Biochemist: The target is a bacterial DUF4911 domain-containing protein: MEKTKRFIMSREGIGFFKAILESYEEVALLTVLDGKRGDIQVIFPVCFEETVDGIIADMARFGIAFQEVADV

The starting antibody Fv, its heavy (HC) and light (LC) chains each numbered sequentially, is: VH: QVQLQQSGAELVKPGASVKISCKASGYTLTDYDMNWVKQRPGKGLEWIGQILRVFDFINYNGKFKGKATLTADKSSSTAYMQFSSLTSEDSAVYFCARPTERSPYAMDYWGQGTTLTVSS VL: DIQMTQTTSSLSASLGDRVSISCRASQDINKRLNWYQQKPDGTVKLLIHYASRLASGVPSRFSGSGFGTDYSLTITNLEQEDIATYFCQQYGYEADTFGAGTKLEIK

A model of the two together, with the target as the first chain:
Amino acid sequence: MEKTKRFIMSREGIGFFKAILESYEEVALLTVLDGKRGDIQVIFPVCFEETVDGIIADMARFGIAFQEVADV
Amino acid sequence: QVQLQQSGAELVKPGASVKISCKASGYTLTDYDMNWVKQRPGKGLEWIGQILRVFDFINYNGKFKGKATLTADKSSSTAYMQFSSLTSEDSAVYFCARPTERSPYAMDYWGQGTTLTVSS
Amino acid sequence: DIQMTQTTSSLSASLGDRVSISCRASQDINKRLNWYQQKPDGTVKLLIHYASRLASGVPSRFSGSGFGTDYSLTITNLEQEDIATYFCQQYGYEADTFGAGTKLEIK
């Protein structure tokens, strides 16, 4: 029912991702696992995967550096 | 009723500037992103850019960066697209388009289109 | 830029037919693909989003499928109102790109 995505991204990227996610009212929970490393986790219902994918596309188009990493 | 009402047709000379408006009604303009699309016969559709609903982030197709400028005015519920240094290649129909609530690139409401003719 | 190819520029079919319109991406777009209908009067309507999700108010005779680079829009039980041009759109990378369109005519 829920999916998790994990990323390494810049402070700029975290701020952008968080701001846009919050505009969608409770679509996902973003947790900073390690702020120094830019390690974050995003948890969201499967029905909102399209929304999360769209925000990832936004980040790429703004030239924000990020990499999706395996959740361990 | 959600509606996007665009400004009327424009006939302009090469080198001029033009500003096309898109007035939103039936919803709050800043609750959704706004996209702009160019359509020329035989060239299909081209995405120009978008103003995101949050913090006025503006994302441009690189082909239109420096050519198009996107703005929005919350108080008048109107989005704008301004072109500069117009050429015959800019002659087209231009649409504003709003995405769905949950899919930022799936544009489910479109304006009626604004025809721009750049006569040389 | 990701190129979107709709190899069929026009298609003619009869009322009640089933047709499929293809769209191929130059690289994997991971289902980040939408389908639009443009009527002859120029009005544009979203049909399918995220490769296979039916947009609100769109009849169930429209469906989308595909993954990776290959996607299709299927229309069953064709009706007169389906006379339109159909465009695919990808939105995963540097800029949105659209297919050139497939014009559907009904005999």

Structural biologist: Every structure and binding outcome here is computed, not measured.

Biochemist: HC P104 rests on target G54, and LC G92 grazes target A57 and R61. With HC P104W and LC G92M, does the binder become less sticky?

Structural biologist: Yes, less sticky than the template, our best design so far, the prediction says. No reliable complex emerges, so crowding by the larger side chains is only a guess.

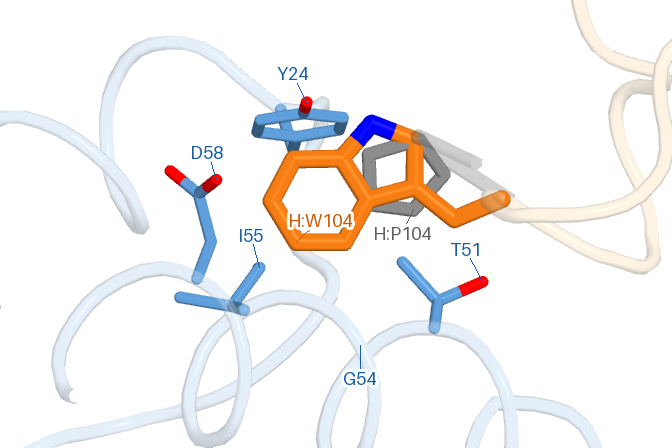
HC P104W near target G54 and I55, with the old side chain gray, the new one orange and target residues blue. Here and below, any dashes link polar atoms that lie close in one sampled model; the text counts only contacts that most of the models share.

Biochemist: HC R102 touches target F48 and T51, HC P104 meets G54, and HC A106 brushes E50. Imagine HC R102G, P104D and A106L together: how would affinity compare?

Structural biologist: Lower predicted affinity, with an uncertain placement. Glycine may forfeit the F48 packing.

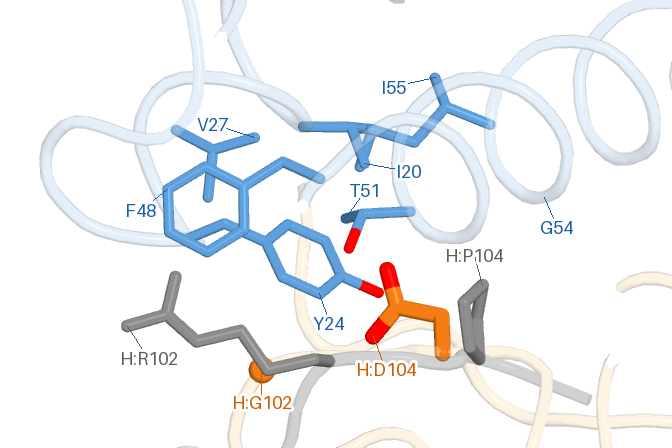
HC R102G and P104D, overlaid on the template's pose, near target F48 and G54.

Biochemist: What do HC P104Q, at target G54, and LC A95D, at the edge of target R61, do to affinity?

Structural biologist: They lower it in the model. Aspartate could in principle pair with arginine, but no trustworthy structure shows that.

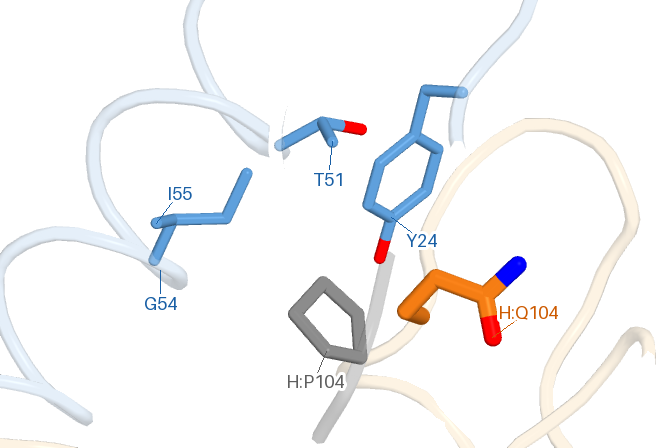
HC P104Q near target T51 and G54.

Biochemist: HC R102 lies against target F48, and LC D96 salt-bridges target R61. What's the outcome of HC R102L with LC D96W?

Structural biologist: A predicted reduction. The contacts are unresolved, but tryptophan cannot keep that salt bridge.

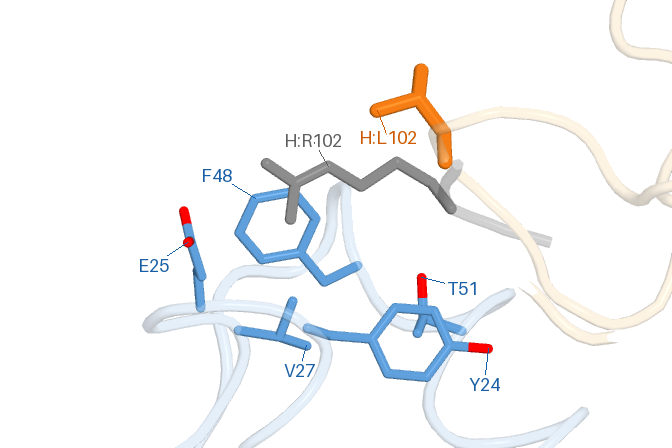
HC R102L, overlaid on the template's pose, near target Y24 and F48.

Biochemist: Is HC P104V alone, against target G54, expected to enhance or reduce affinity?

Structural biologist: To reduce it, with no dependable complex. Proline restricts backbone motion and may help shape the loop in this template.

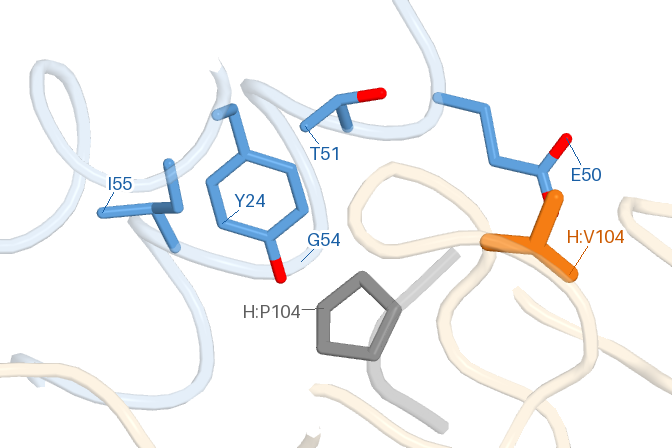
HC P104V, overlaid on the template's pose, near target G54 and I55.

Biochemist: HC R53 hydrogen-bonds target Y24, while LC R32 and D96 salt-bridge target D53 and R61. Characterise HC R53L with LC R32H and D96W.

Structural biologist: Unfavourable: predicted binding suffers and the docking is doubtful. Giving up several polar links at once probably costs too much.

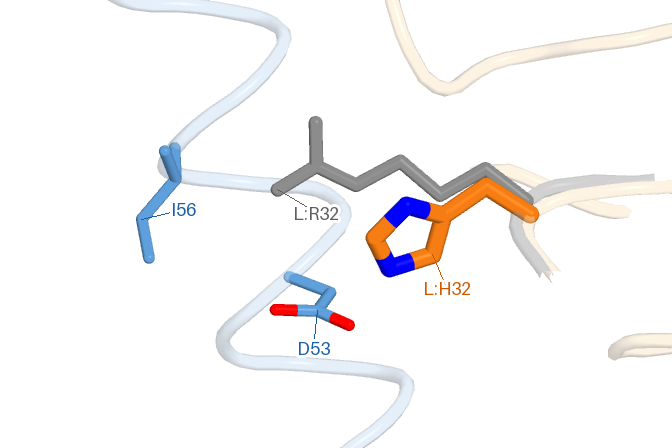
LC R32H, overlaid on the template's pose, near target D53.

Biochemist: HC L52 nestles against target F16, D58 and F62; LC Y91 skims E50, G54, A57 and R61. Do HC L52M and LC Y91F make the binder less sticky?

Structural biologist: Yes, as modelled. Both are mild changes, and without a credible complex the loss is unexplained.

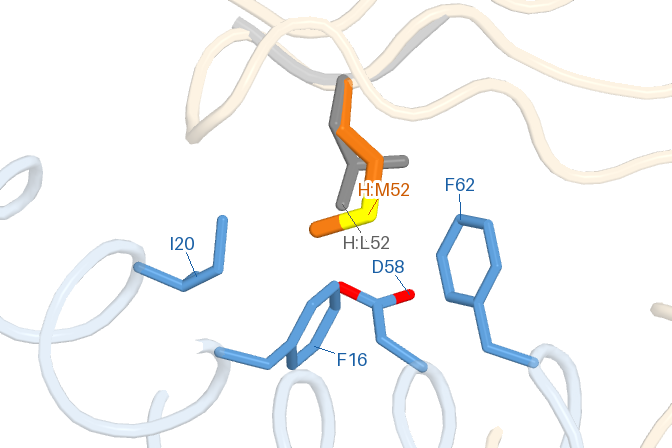
HC L52M, overlaid on the template's pose, near target F16 and F62.

Biochemist: HC R53, HC P104 and LC D96 meet target Y24, G54 and R61 respectively. How would a mutant with HC R53L, HC P104Y and LC D96E compare?

Structural biologist: Lower computed affinity, with no settled arrangement. Glutamate keeps the charge, but leucine cannot make arginine's hydrogen bond, which may contribute.

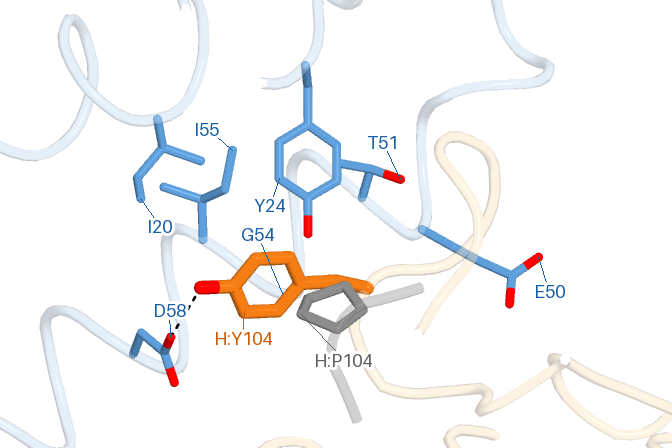
HC P104Y near target Y24 and G54.

Biochemist: LC Y50 hydrogen-bonds target D53; LC R53 and D96 pair with target E50 and R61. What do LC Y50F, R53F and D96N do to affinity?

Structural biologist: They lower predicted affinity and leave the placement unclear. Removing a hydroxyl and two charges plausibly suits this charged surface poorly.

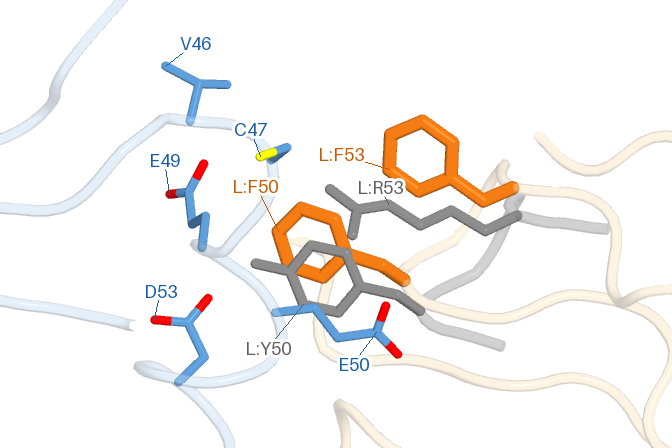
LC Y50F and R53F near target E50 and D53.

Biochemist: HC L52 contacts target F16, D58 and F62, while LC N30 has no steady partner. What's the outcome of HC L52I with LC N30G?

Structural biologist: A computed reduction, without a reliable structure. Isoleucine's branching might fit badly, or glycine might loosen its loop.

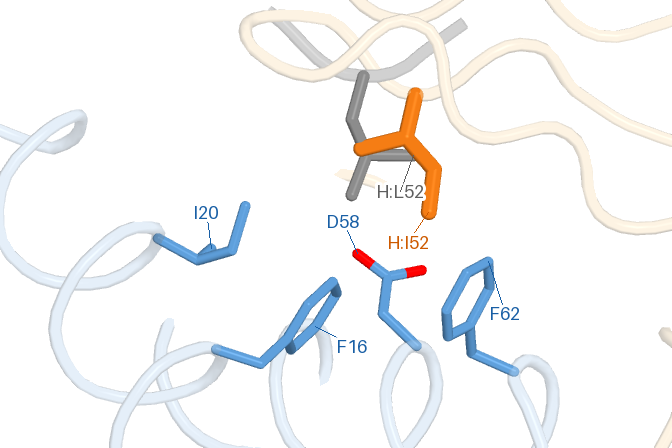
HC L52I near target F16 and F62.

Biochemist: HC R102 meets target F48 and T51, and LC G92 lies just by A57 and R61. Should HC R102K with LC G92Q enhance or reduce affinity?

Structural biologist: It is expected to reduce it, and the contacts are uncertain. Keeping the positive charge is apparently not enough for this pair.

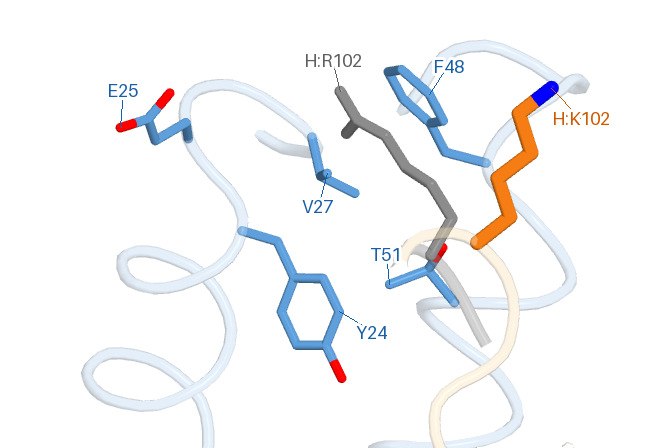
HC R102K, overlaid on the template's pose, near target E25 and F48.

Biochemist: HC D33 sits near the like-charged target D58; LC Y50 touches target E50 and hydrogen-bonds D53. Characterise HC D33E with LC Y50L.

Structural biologist: Unfavourable in the prediction, with no convincing complex. Glutamate probably preserves the repulsion while leucine drops the hydrogen bond.

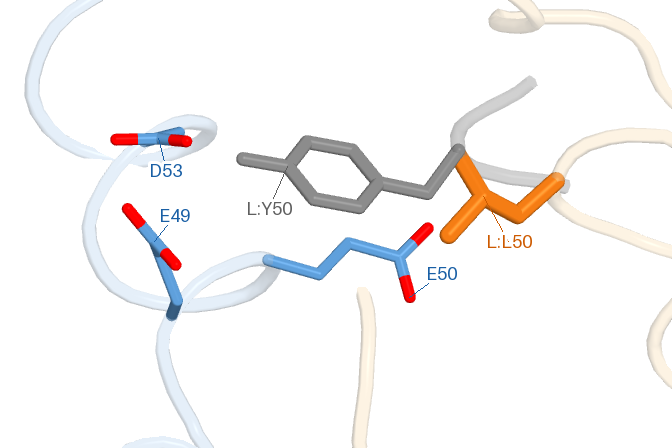
LC Y50L near target E50 and D53.

Biochemist: HC Y105 lies along target G54, A57, D58 and R61, hydrogen-bonding the last two. Does HC Y105H make the binder less sticky?

Structural biologist: No, it is predicted to be far stickier and becomes the template. Histidine keeps both hydrogen bonds and the G54 and R61 packing. HC Q50 now bonds to target R61, HC P104 reaches Y24, and LC Y91 settles on G54. The smaller ring likely lets its neighbours approach the target helix.

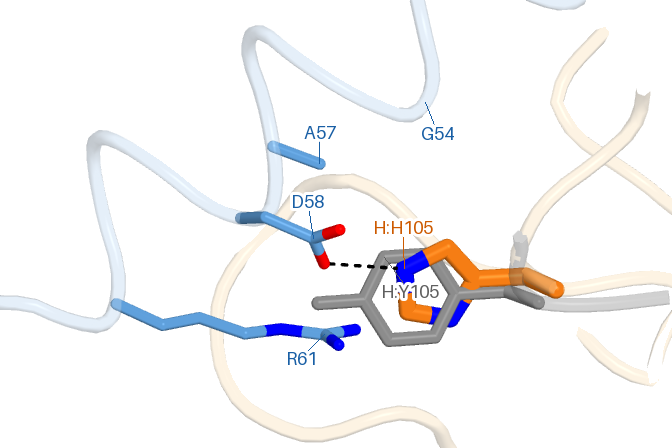
HC Y105H near target G54, D58 and R61.

Biochemist: LC E94 only brushes target R61. Imagine LC E94Q: how would affinity compare?

Structural biologist: Predicted affinity is comparable, so the template stays. Glutamine brushes R61 too, though LC Y91 loses its G54 packing. The charge seems to matter little at such a marginal contact.

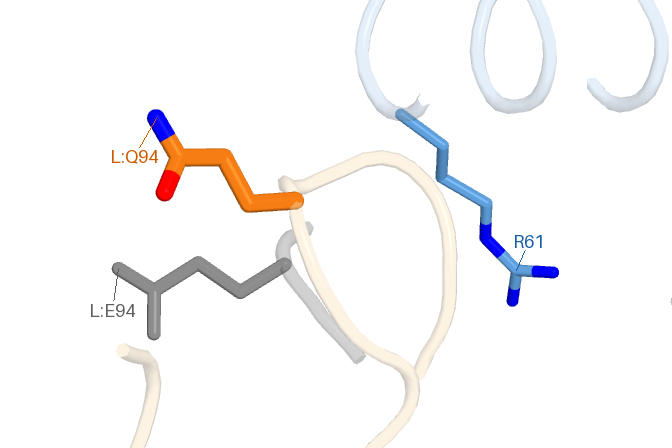
LC E94Q near target R61.

Biochemist: HC R102 now touches target F48, bonds to E25's backbone, and bonds to T51 through its own backbone. HC S103 hydrogen-bonds target E50. What do HC R102Y and S103A do to affinity?

Structural biologist: They raise it in the model, and both carry forward. Tyrosine covers target Y24, V27 and F48 and retains the T51 bond; alanine touches E50 without bonding. HC R53 gains a bond to target S23, while the HC Q50 bond and some HC L52 and LC Y91 packing disappear. An aromatic ring probably suits this hydrophobic patch, though neither substitution appears alone.

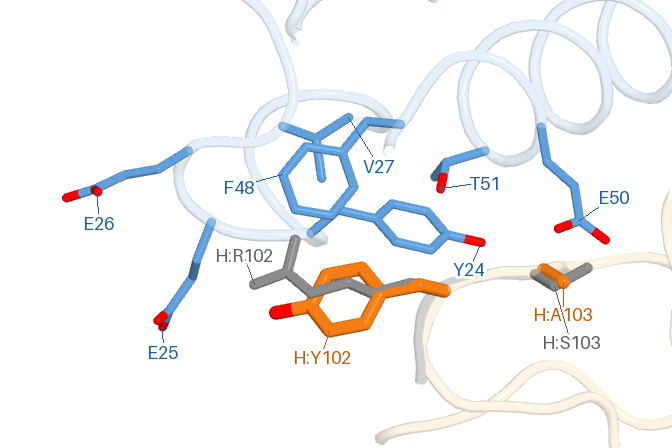
HC R102Y and S103A near target Y24, V27, F48 and E50.

Biochemist: HC E101 grazes target Y24. LC R53 salt-bridges target E50 and bonds to C47's backbone, and LC Y91 skims E50, G54, A57 and R61. What's the outcome of HC E101K with LC R53N and Y91W?

Structural biologist: A predicted improvement, giving a new template. Tryptophan lies on target D53, G54 and A57, and its backbone bonds to R61. Lysine merely brushes Y24 and E25, and asparagine E50. HC H105 loses its R61 bond and LC Y50 its E49 contact. The broad ring may outweigh the lost salt bridge, or lysine may suit the acidic surroundings; the credit cannot be divided.

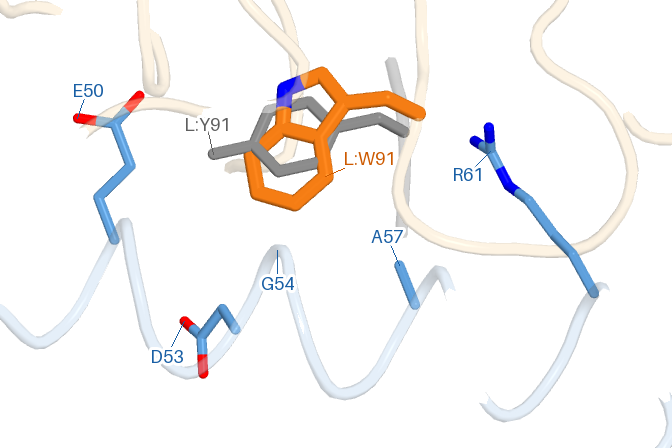
LC Y91W near target D53, G54, A57 and R61.

Biochemist: HC I58 hardly reaches target F62. Is HC I58V expected to enhance or reduce affinity?

Structural biologist: Neither, so it is not kept. Valine is just as peripheral, which probably explains it, although HC H105 regains its bond to target R61.

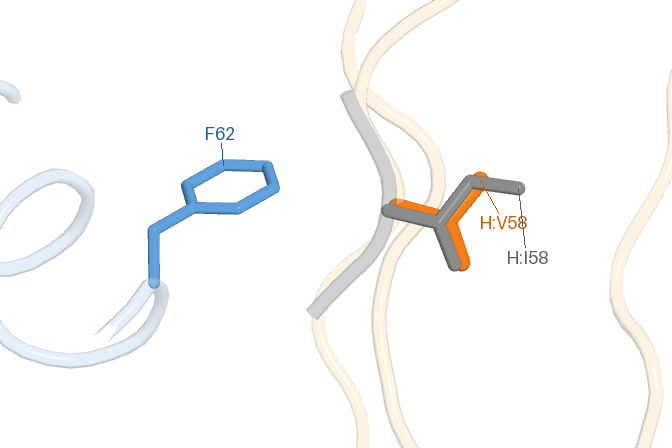
HC I58V near target F62.

Biochemist: HC F55 has no steady contact in this template, and HC P104 rests on target G54. Characterise HC F55Y with P104I.

Structural biologist: Neutral: predicted binding is about unaltered, and the template stays. Tyrosine and HC V54 touch target A19, isoleucine meets G54 and I55, and HC K101's backbone bonds to Y24. These extra contacts bring no clear gain, but proline is evidently replaceable in this setting.

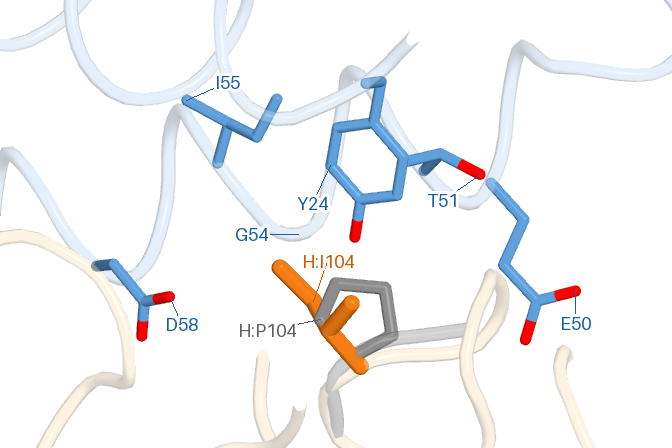
HC P104I near target G54 and I55.

Biochemist: Which design is best overall?

Structural biologist: The one with HC E101K, R102Y, S103A and Y105H plus LC R53N and Y91W, predicted to bind far better than the start: VH: QVQLQQSGAELVKPGASVKISCKASGYTLTDYDMNWVKQRPGKGLEWIGQILRVFDFINYNGKFKGKATLTADKSSSTAYMQFSSLTSEDSAVYFCARPTKYAPHAMDYWGQGTTLTVSS VL: DIQMTQTTSSLSASLGDRVSISCRASQDINKRLNWYQQKPDGTVKLLIHYASNLASGVPSRFSGSGFGTDYSLTITNLEQEDIATYFCQQWGYEADTFGAGTKLEIK

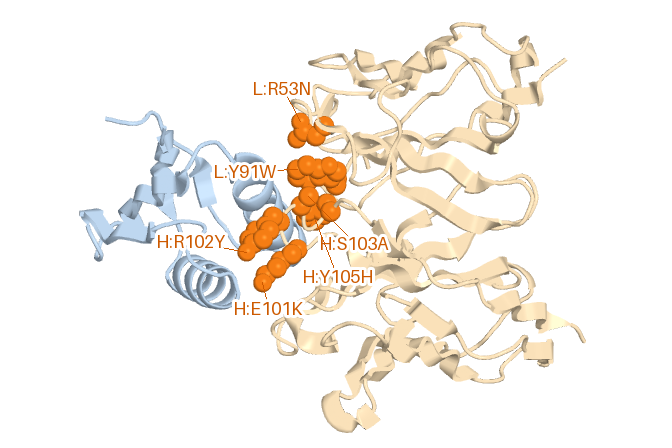
The final complex, with the target pale blue, the binder pale orange and side chains differing from the start as orange spheres.

Biochemist: What does this target want from a binder?

Structural biologist: The predictions favor a compact hydrogen-bonding ring at HC 105, against target G54 and D58, the one gain traced to a single substitution. Within combinations, they favor tyrosine at HC 102 over target Y24, V27 and F48, and tryptophan at LC 91 over G54 and A57. Hydrophobic HC L52, V54 and F57 cover the target's F16, I20 and F62 patch.

Polar partners complete the modelled interface: HC R53 for target Y24, LC H49 for E50, LC R32 and Y50 for D53, and LC D96 for R61. Avoid stripping several together, and be wary of replacing HC L52 or P104, although isoleucine at HC 104 is tolerated in one improved background. Conservative changes at the fringe, at HC 58 or LC 94, are predicted to do little.